Side-chain changes in a minibinder directed at actinomycete multiubiquitin

The site on this multiubiquitin from Actinomycetes consists largely of loops, where backbone groups and small polar side chains surround a few aliphatic residues. A binder must cover this scattered hydrophobic surface while replacing the hydrogen bonds that the loops would otherwise make with water.

Target sequence: MTTVNFRNALTDSYQQVEVQPGQTVQQAVEASGLIAAGNRFSVRDKDGQVVDNRDATEFAGRTLSVGLQGDDVVGG

Starting binder, 73 residues: HEEMLREALEQLSSSYAKQAFKQLYQEMQGMSPEKVERVLRNVRRNFRRRGLSREFRKFERLFRRLLRAARAQ

Structure prediction before any mutation:
Amino acid sequence: MTTVNFRNALTDSYQQVEVQPGQTVQQAVEASGLIAAGNRFSVRDKDGQVVDNRDATEFAGRTLSVGLQGDDVVGG
Amino acid sequence: HEEMLREALEQLSSSYAKQAFKQLYQEMQGMSPEKVERVLRNVRRNFRRRGLSREFRKFERLFRRLLRAARAQ
């Protein structure tokens, strides 16, 4: 069982999410329900790099930060 | 409570603030008083980094009002 820890950057809360090969980080966050419907988000590693489109299993056992997007511009 | 949510969103001017408010609304269930204070400190920090300190004051007022209403039920 492969899991990733997602930290909600806004609330400093954590959720452990099971992930599968071929599932992107973005898809894992969407499936988890961590982010309210209609909110836009990006996911960053510890170095601040956006990792949304990476295979989520690359981050097994690690913590990723999920931050809300405030404007229409992503990654700005 | 949904009417209060809609009214609060109308009073916030920043897209980021509106999204943050919806996020807290989803997560407010089960927050202890201590958790609420920690969360709001973190939200204030995030708003400050984005130049939204004035918006945060309105955000906090609106959220505490909504939270009080939700706990009364």

All structures and binding changes described here are computed predictions, not laboratory measurements. The starting binder faces the target with helices 2 and 3. It serves as the first lead, and each candidate is made from the current lead and compared with it.

Candidate 1. The Val39Ile variant is indistinguishable from the current lead in predicted binding. Either side chain on helix 3 rests against target Thr11, so the extra carbon finds no new partner, while binder Glu27 loses contact with target Thr11 and Ser13. Valine stays.

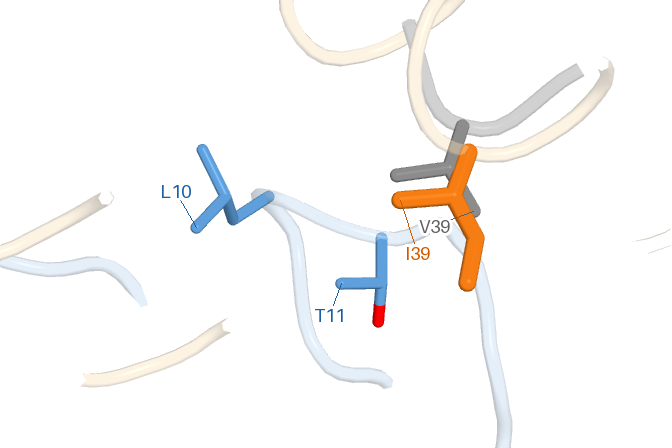
Val39Ile beside target Leu10 and Thr11, with the old side chain gray, the new one orange and target residues blue. Dashes in these pictures mark polar contacts in a single prediction; a bond that most other predictions lack is treated as absent in the text.

Candidate 2. Predicted binding after Tyr16Phe, Val36Ile and Val43Ile is essentially unchanged. Without its hydroxyl, residue 16 on helix 2 keeps target Gly70 but releases Leu68. On helix 3, residue 36 still lacks a steady partner, and Ile43 meets target Leu10 as valine does. Binder Lys35 gains target Asp12, whereas binder Gln23 and Leu24 lose target Leu10. Nothing is retained.

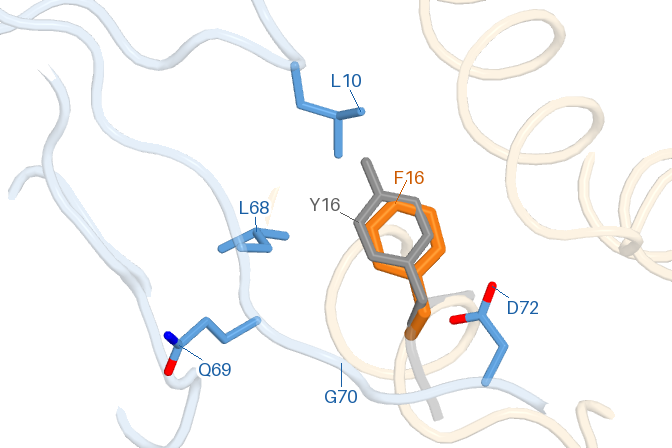
Tyr16Phe with target Leu10, Leu68 and Gly70.

Candidate 3. Lys22Arg does not appreciably alter the binder's computed affinity. The lysine on helix 2 only grazes the target loop from Ala36 to Asn39, whereas arginine hydrogen-bonds to Asn39. Binder Ser15 also reaches target Asp71, but these gains bring no evident benefit, and the current lead stands.

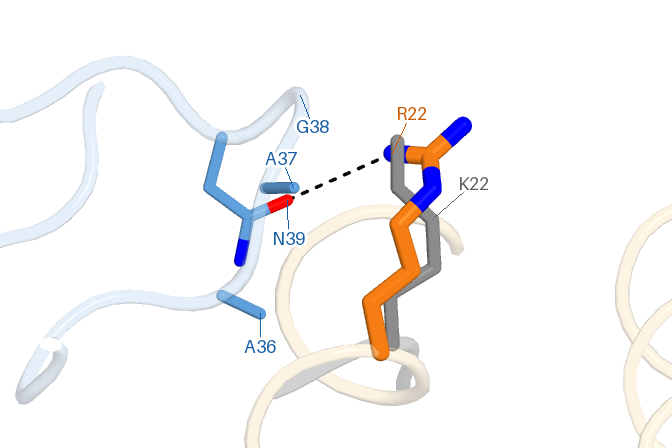
Lys22Arg beside target Ala36 to Asn39.

Candidate 4. The variant with Tyr16Phe, Phe21Tyr and Asn42Arg is predicted to bind better than the current lead. On helix 3, Asn42 bonds to the backbone of target Ala9 and Leu10. Arginine instead lies against target Leu10 and Asp12 and forms a salt bridge with the latter, which may outweigh repulsion from nearby target Arg7. Phe16 again releases target Leu68, residue 21 makes no steady contact, and binder Asn46 gains target Leu10 as binder Gln23 and Leu24 lose it. No mutation is isolated, and all three are carried forward.

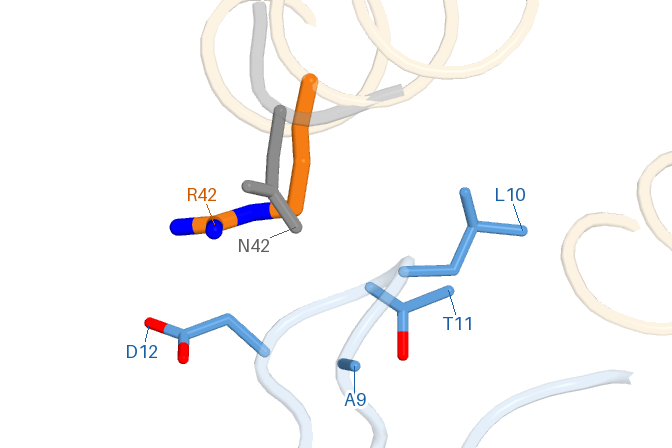
Asn42Arg beside target Ala9 to Asp12.

Candidate 5. Modelled binding after Phe16Ala, Lys35Asp, Val39His and Asn46Leu is greatly reduced. The original residues touch target Gly70, Thr11 (faintly), Thr11 and Leu10, respectively. No reliable complex emerges, so removing the ring and crowding target Thr11 are only possible causes. The candidate is discarded.

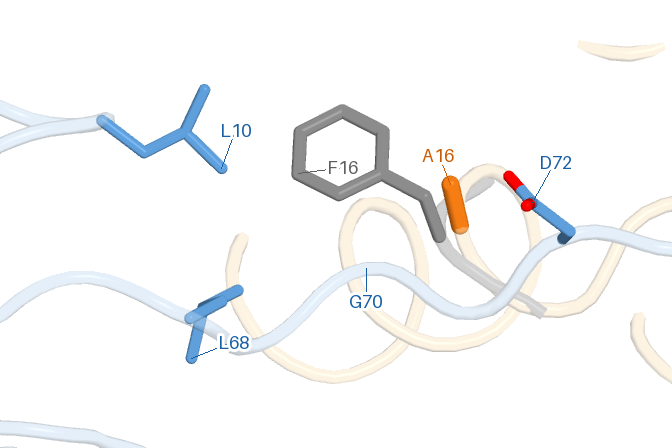
Phe16Ala with target Leu10, Leu68 and Gly70.

Candidate 6. Together, Lys22Arg, Lys35Arg, Arg38Ala and Asn46His increase the predicted affinity. Arg22 bonds to target Asn39 and Arg35 to the target Thr11 backbone, where both lysines make only glancing contact. On helix 3, His46 preserves packing against target Leu10 and adds a bond to the Ala9 backbone, while residue 38 has no steady partner. The added hydrogen bonds plausibly help, although Lys22Arg alone is neutral in candidate 3. All four mutations are kept.

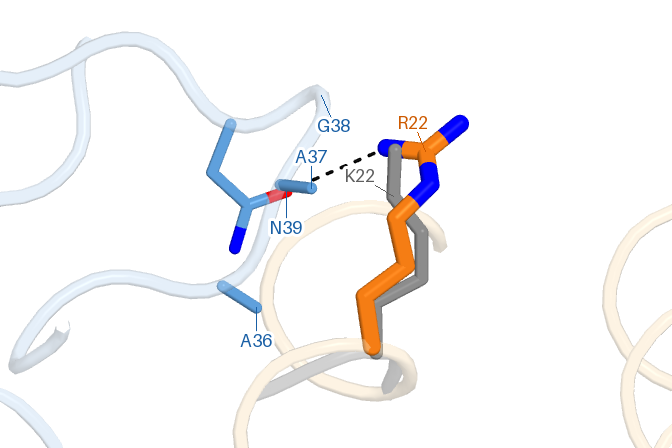
Lys22Arg with target Ala36, Ala37, Gly38 and Asn39.

Candidate 7. The variant with Ser15Gln, Arg35Lys and Arg42Asn is inferior to the current lead in computed binding. Residue 15 on helix 2 shifts from target Asp71 to Gly70, and Lys35 keeps the bond to target Thr11. Asn42 still bonds to the target backbone but lacks arginine's packing along Leu10 to Asp12. That loss may matter, as may the broken bond from binder Gln19 to target Gln69. The current lead stands.

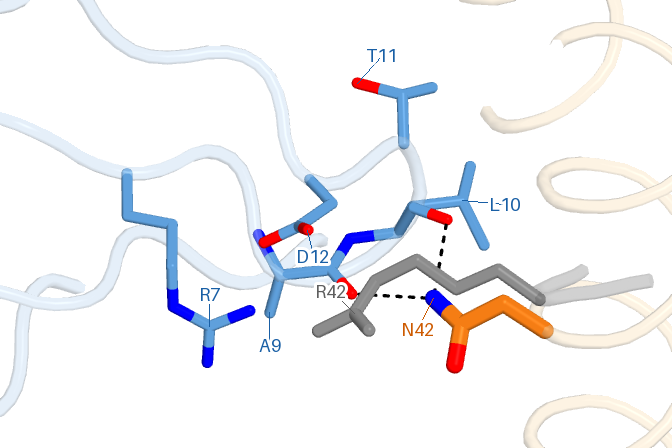
Arg42Asn with target Arg7 and Ala9 to Asp12.

Candidate 8. Expected binding after Ala20Leu, Glu27Gly and His46Leu falls sharply, leaving the binder's placement uncertain. Glycine cannot reproduce the bonds from Glu27 to target Thr11 and Ser13 and may loosen helix 2. Leu46 forfeits the side-chain bond to target Ala9, and Leu20 adds bulk where alanine just reaches target Leu10 and Leu68. None is kept.

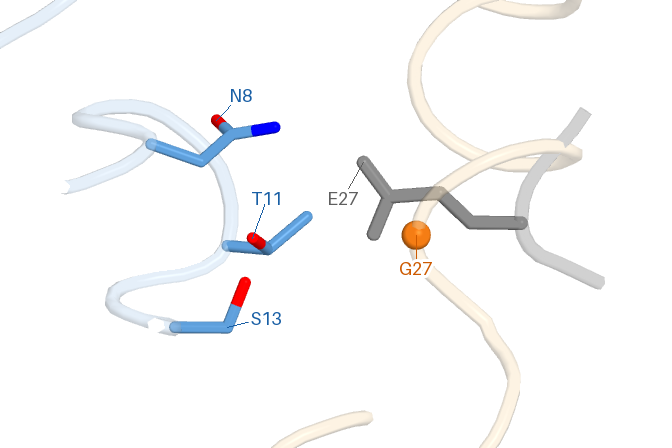
Glu27Gly with target Asn8, Thr11 and Ser13.

Candidate 9. Phe16Tyr, Ala20Glu, Arg22Glu and Glu27Ala, all on helix 2, greatly decrease the modelled affinity and are rejected. The new contacts cannot be assigned, but Ala27 lacks glutamate's hydrogen-bonding group, Glu20 would put charge near target Leu10 and Leu68, and Glu22 reverses the charge beside target Asn39. Tyrosine at 16, present in the starting binder, seems a less likely cause.

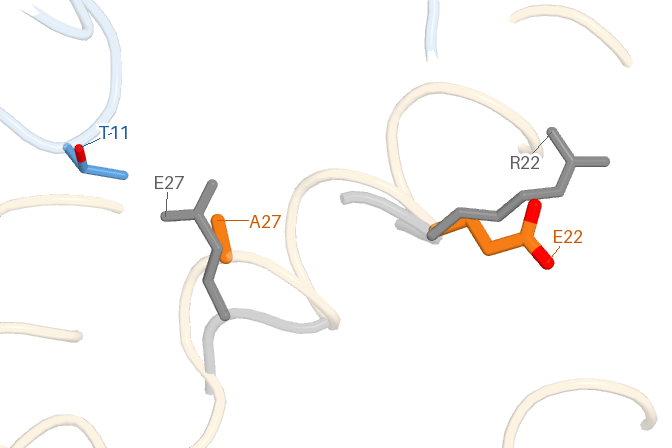
Glu27Ala and Arg22Glu with target Thr11, the old binder superposed on the new pose.

Candidate 10. The variant with Ala20Leu, Gln23Ile and Glu27Asp is predicted to bind far worse than the current lead and is dropped. The amide of binder Gln23 bonds to target Asn39 and the backbone of Leu34 and Ala36, which isoleucine's side chain cannot do. Asp27 may fall short of target Thr11 and Ser13, and Leu20 may crowd the interface, but no dependable structure separates these possibilities.

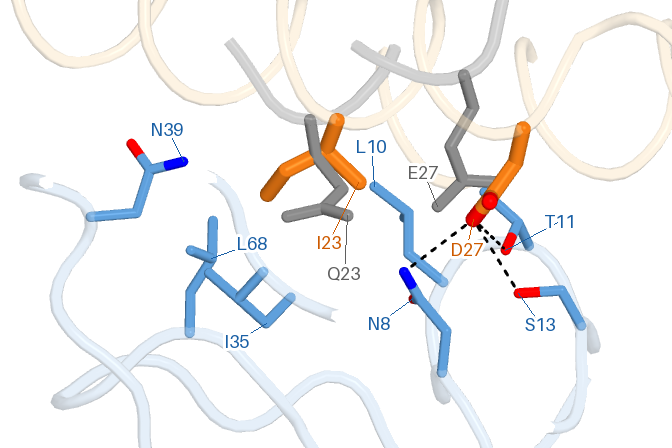
Gln23Ile and Glu27Asp with target Leu10, Thr11, Ser13, Ile35 and Asn39.

Candidate 11. Computed binding after Ser14Leu, Phe16Tyr, Arg22Thr and Arg35Val is much weaker, with no well-defined complex. Shortening both arginines probably removes their bonds to target Asn39 and Thr11, and leucine replaces a loop serine near target Asp71. Earlier leads manage without those bonds, so the contacts do not fully explain the drop. The current lead remains.

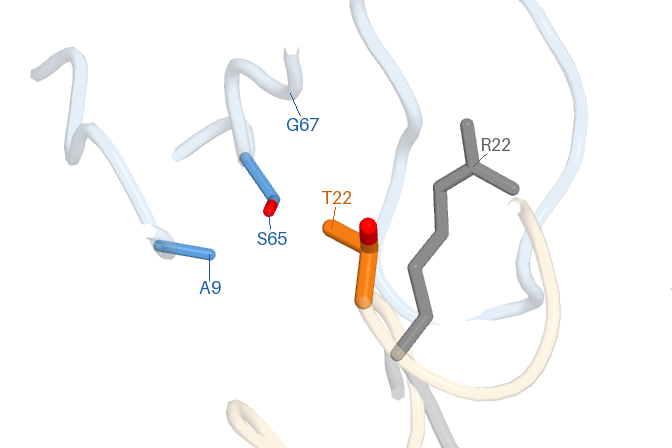
Arg22Thr with target Ala9, Ser65 and Gly67, the old binder superposed on the new pose.

Candidate 12. Arg50Leu increases the predicted affinity and is carried forward. This helix 3 residue brushes target Leu68 and Gly70 as arginine, and Gly70 and Asp71 as leucine. Binder Glu27 regains a bond to target Asn8 that was lost in candidate 4. The local contacts do not explain the gain, which may be indirect.

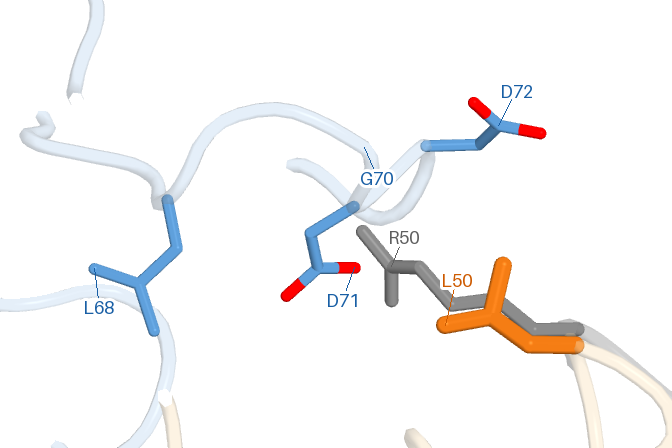
Arg50Leu with target Leu68, Gly70, Asp71 and Asp72.

Candidate 13. The variant with Phe16Gly, Gln19Val, Gln23Met and Arg49His is far inferior to the current lead in modelled binding and is set aside. Binder Gln19 bonds to target Asn39 and the backbone of Arg40 and Gln69, while binder Phe16 and Arg49 rest on target Asp71 and Val73. The new arrangement is unresolved, but replacing both glutamines with nonpolar residues could leave target backbone groups unpaired.

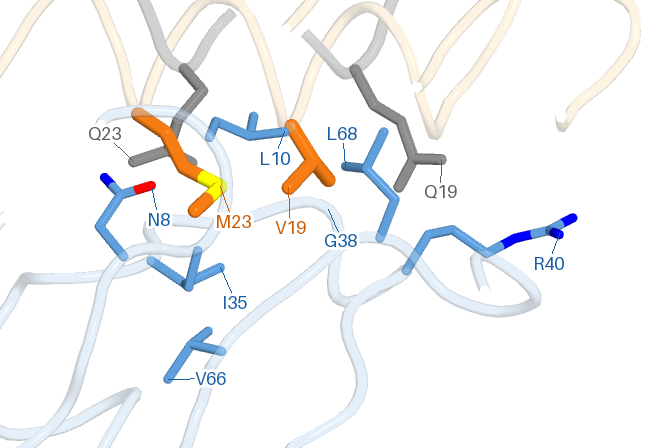
Gln23Met and Gln19Val with target Leu10, Ile35, Arg40 and Leu68.

Candidate 14. Predicted binding after Arg41Gln is about the same. Neither side chain on helix 3 steadily contacts the target, which fits the result, although binder Glu27 loses its bond to target Ser13. Arginine stays.

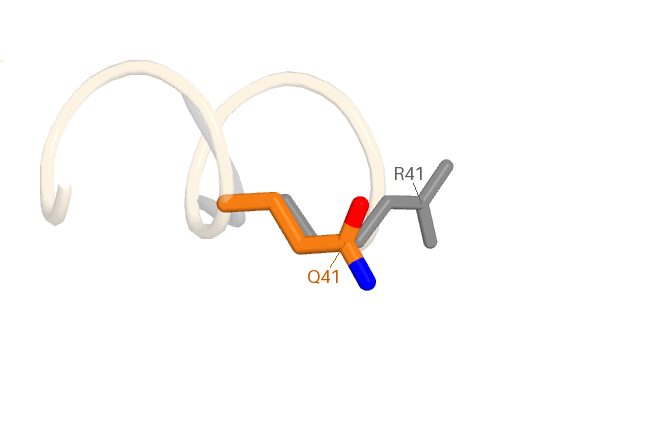
Arg41Gln, with no target residue near enough to be drawn.

Candidate 15. Gln19His, Ala20Ile, Gln26Leu and Glu27Leu strongly decrease the expected affinity and are not kept. Binder Gln26 bonds to the backbone of target Gly33 and Leu34. Leucines can replace neither these bonds nor those of Glu27, and residues 19 and 20 also change shape. With no trustworthy complex, loss of the polar face of helix 2 remains an inferred cause.

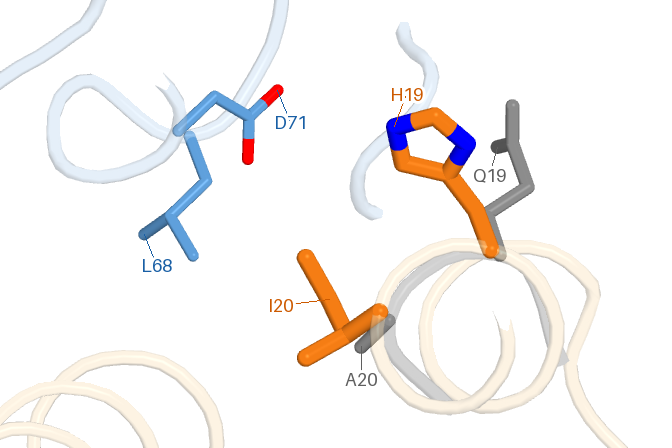
Gln19His and Ala20Ile with target Leu68 and Asp71, the old binder superposed on the new pose.

Candidate 16. The variant with Phe16Tyr, Ala20Val, Gln26Glu and Val39Glu is predicted to bind much worse than the current lead, which is retained. Its geometry is uncertain. Charged Glu26 cannot donate hydrogen bonds to backbone carbonyls, Glu39 replaces a nonpolar contact with target Thr11, and Val20 adds branching near target Leu10. Any of these could contribute.

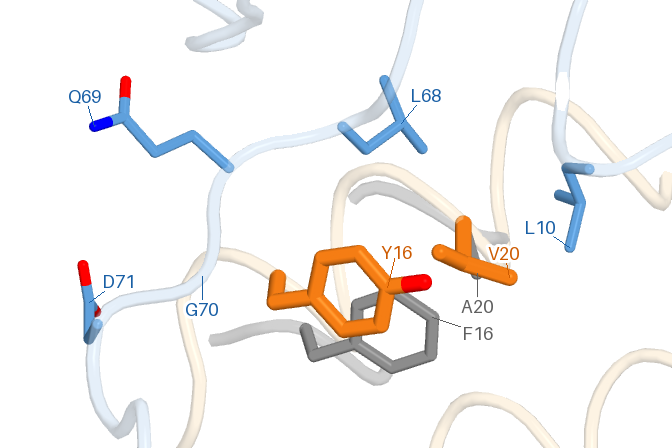
Tyrosine and valine from Phe16Tyr and Ala20Val with target Leu10 and Leu68 to Asp71.

The best design is candidate 12, which carries Tyr16Phe, Phe21Tyr, Lys22Arg, Lys35Arg, Arg38Ala, Asn42Arg, Asn46His and Arg50Leu. Its predicted binding is far better than that of the starting binder, and its interface is modelled with confidence.

Final sequence: HEEMLREALEQLSSSFAKQAYRQLYQEMQGMSPERVEAVLRRVRRHFRRLGLSREFRKFERLFRRLLRAARAQ

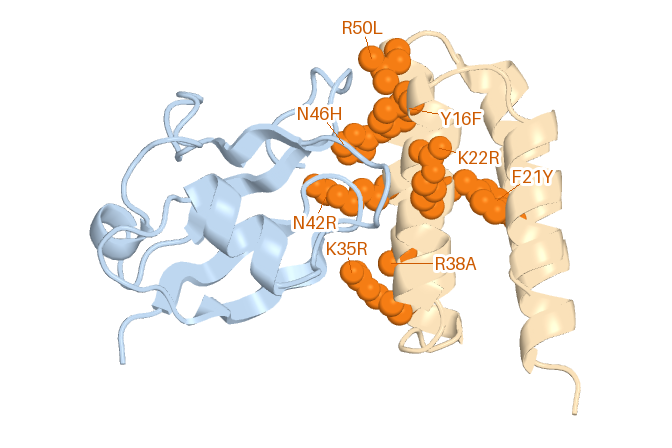
The final complex, with the target pale blue, the binder pale orange and side chains that differ from the start as orange spheres.

The predictions favor a binder that hydrogen-bonds to the target's loops while surrounding target Leu10. On helix 2, this means glutamines at 19, 23 and 26 for the target backbone, glutamate at 27 for target Asn8, Thr11 and Ser13, and a small residue at 20, with Phe16 and Arg22 alongside. On helix 3, they favor aliphatic residues at 39 and 43 against target Thr11 and Leu10, hydrogen-bond donors such as Arg35, Arg42 and His46 along target Ala9 to Asp12, and leucine over arginine at 50. They disfavor designs that strip the polar groups from helix 2, enlarge Ala20 or add acidic residues to the binding face, although these cautions all rest on mutations made in combination.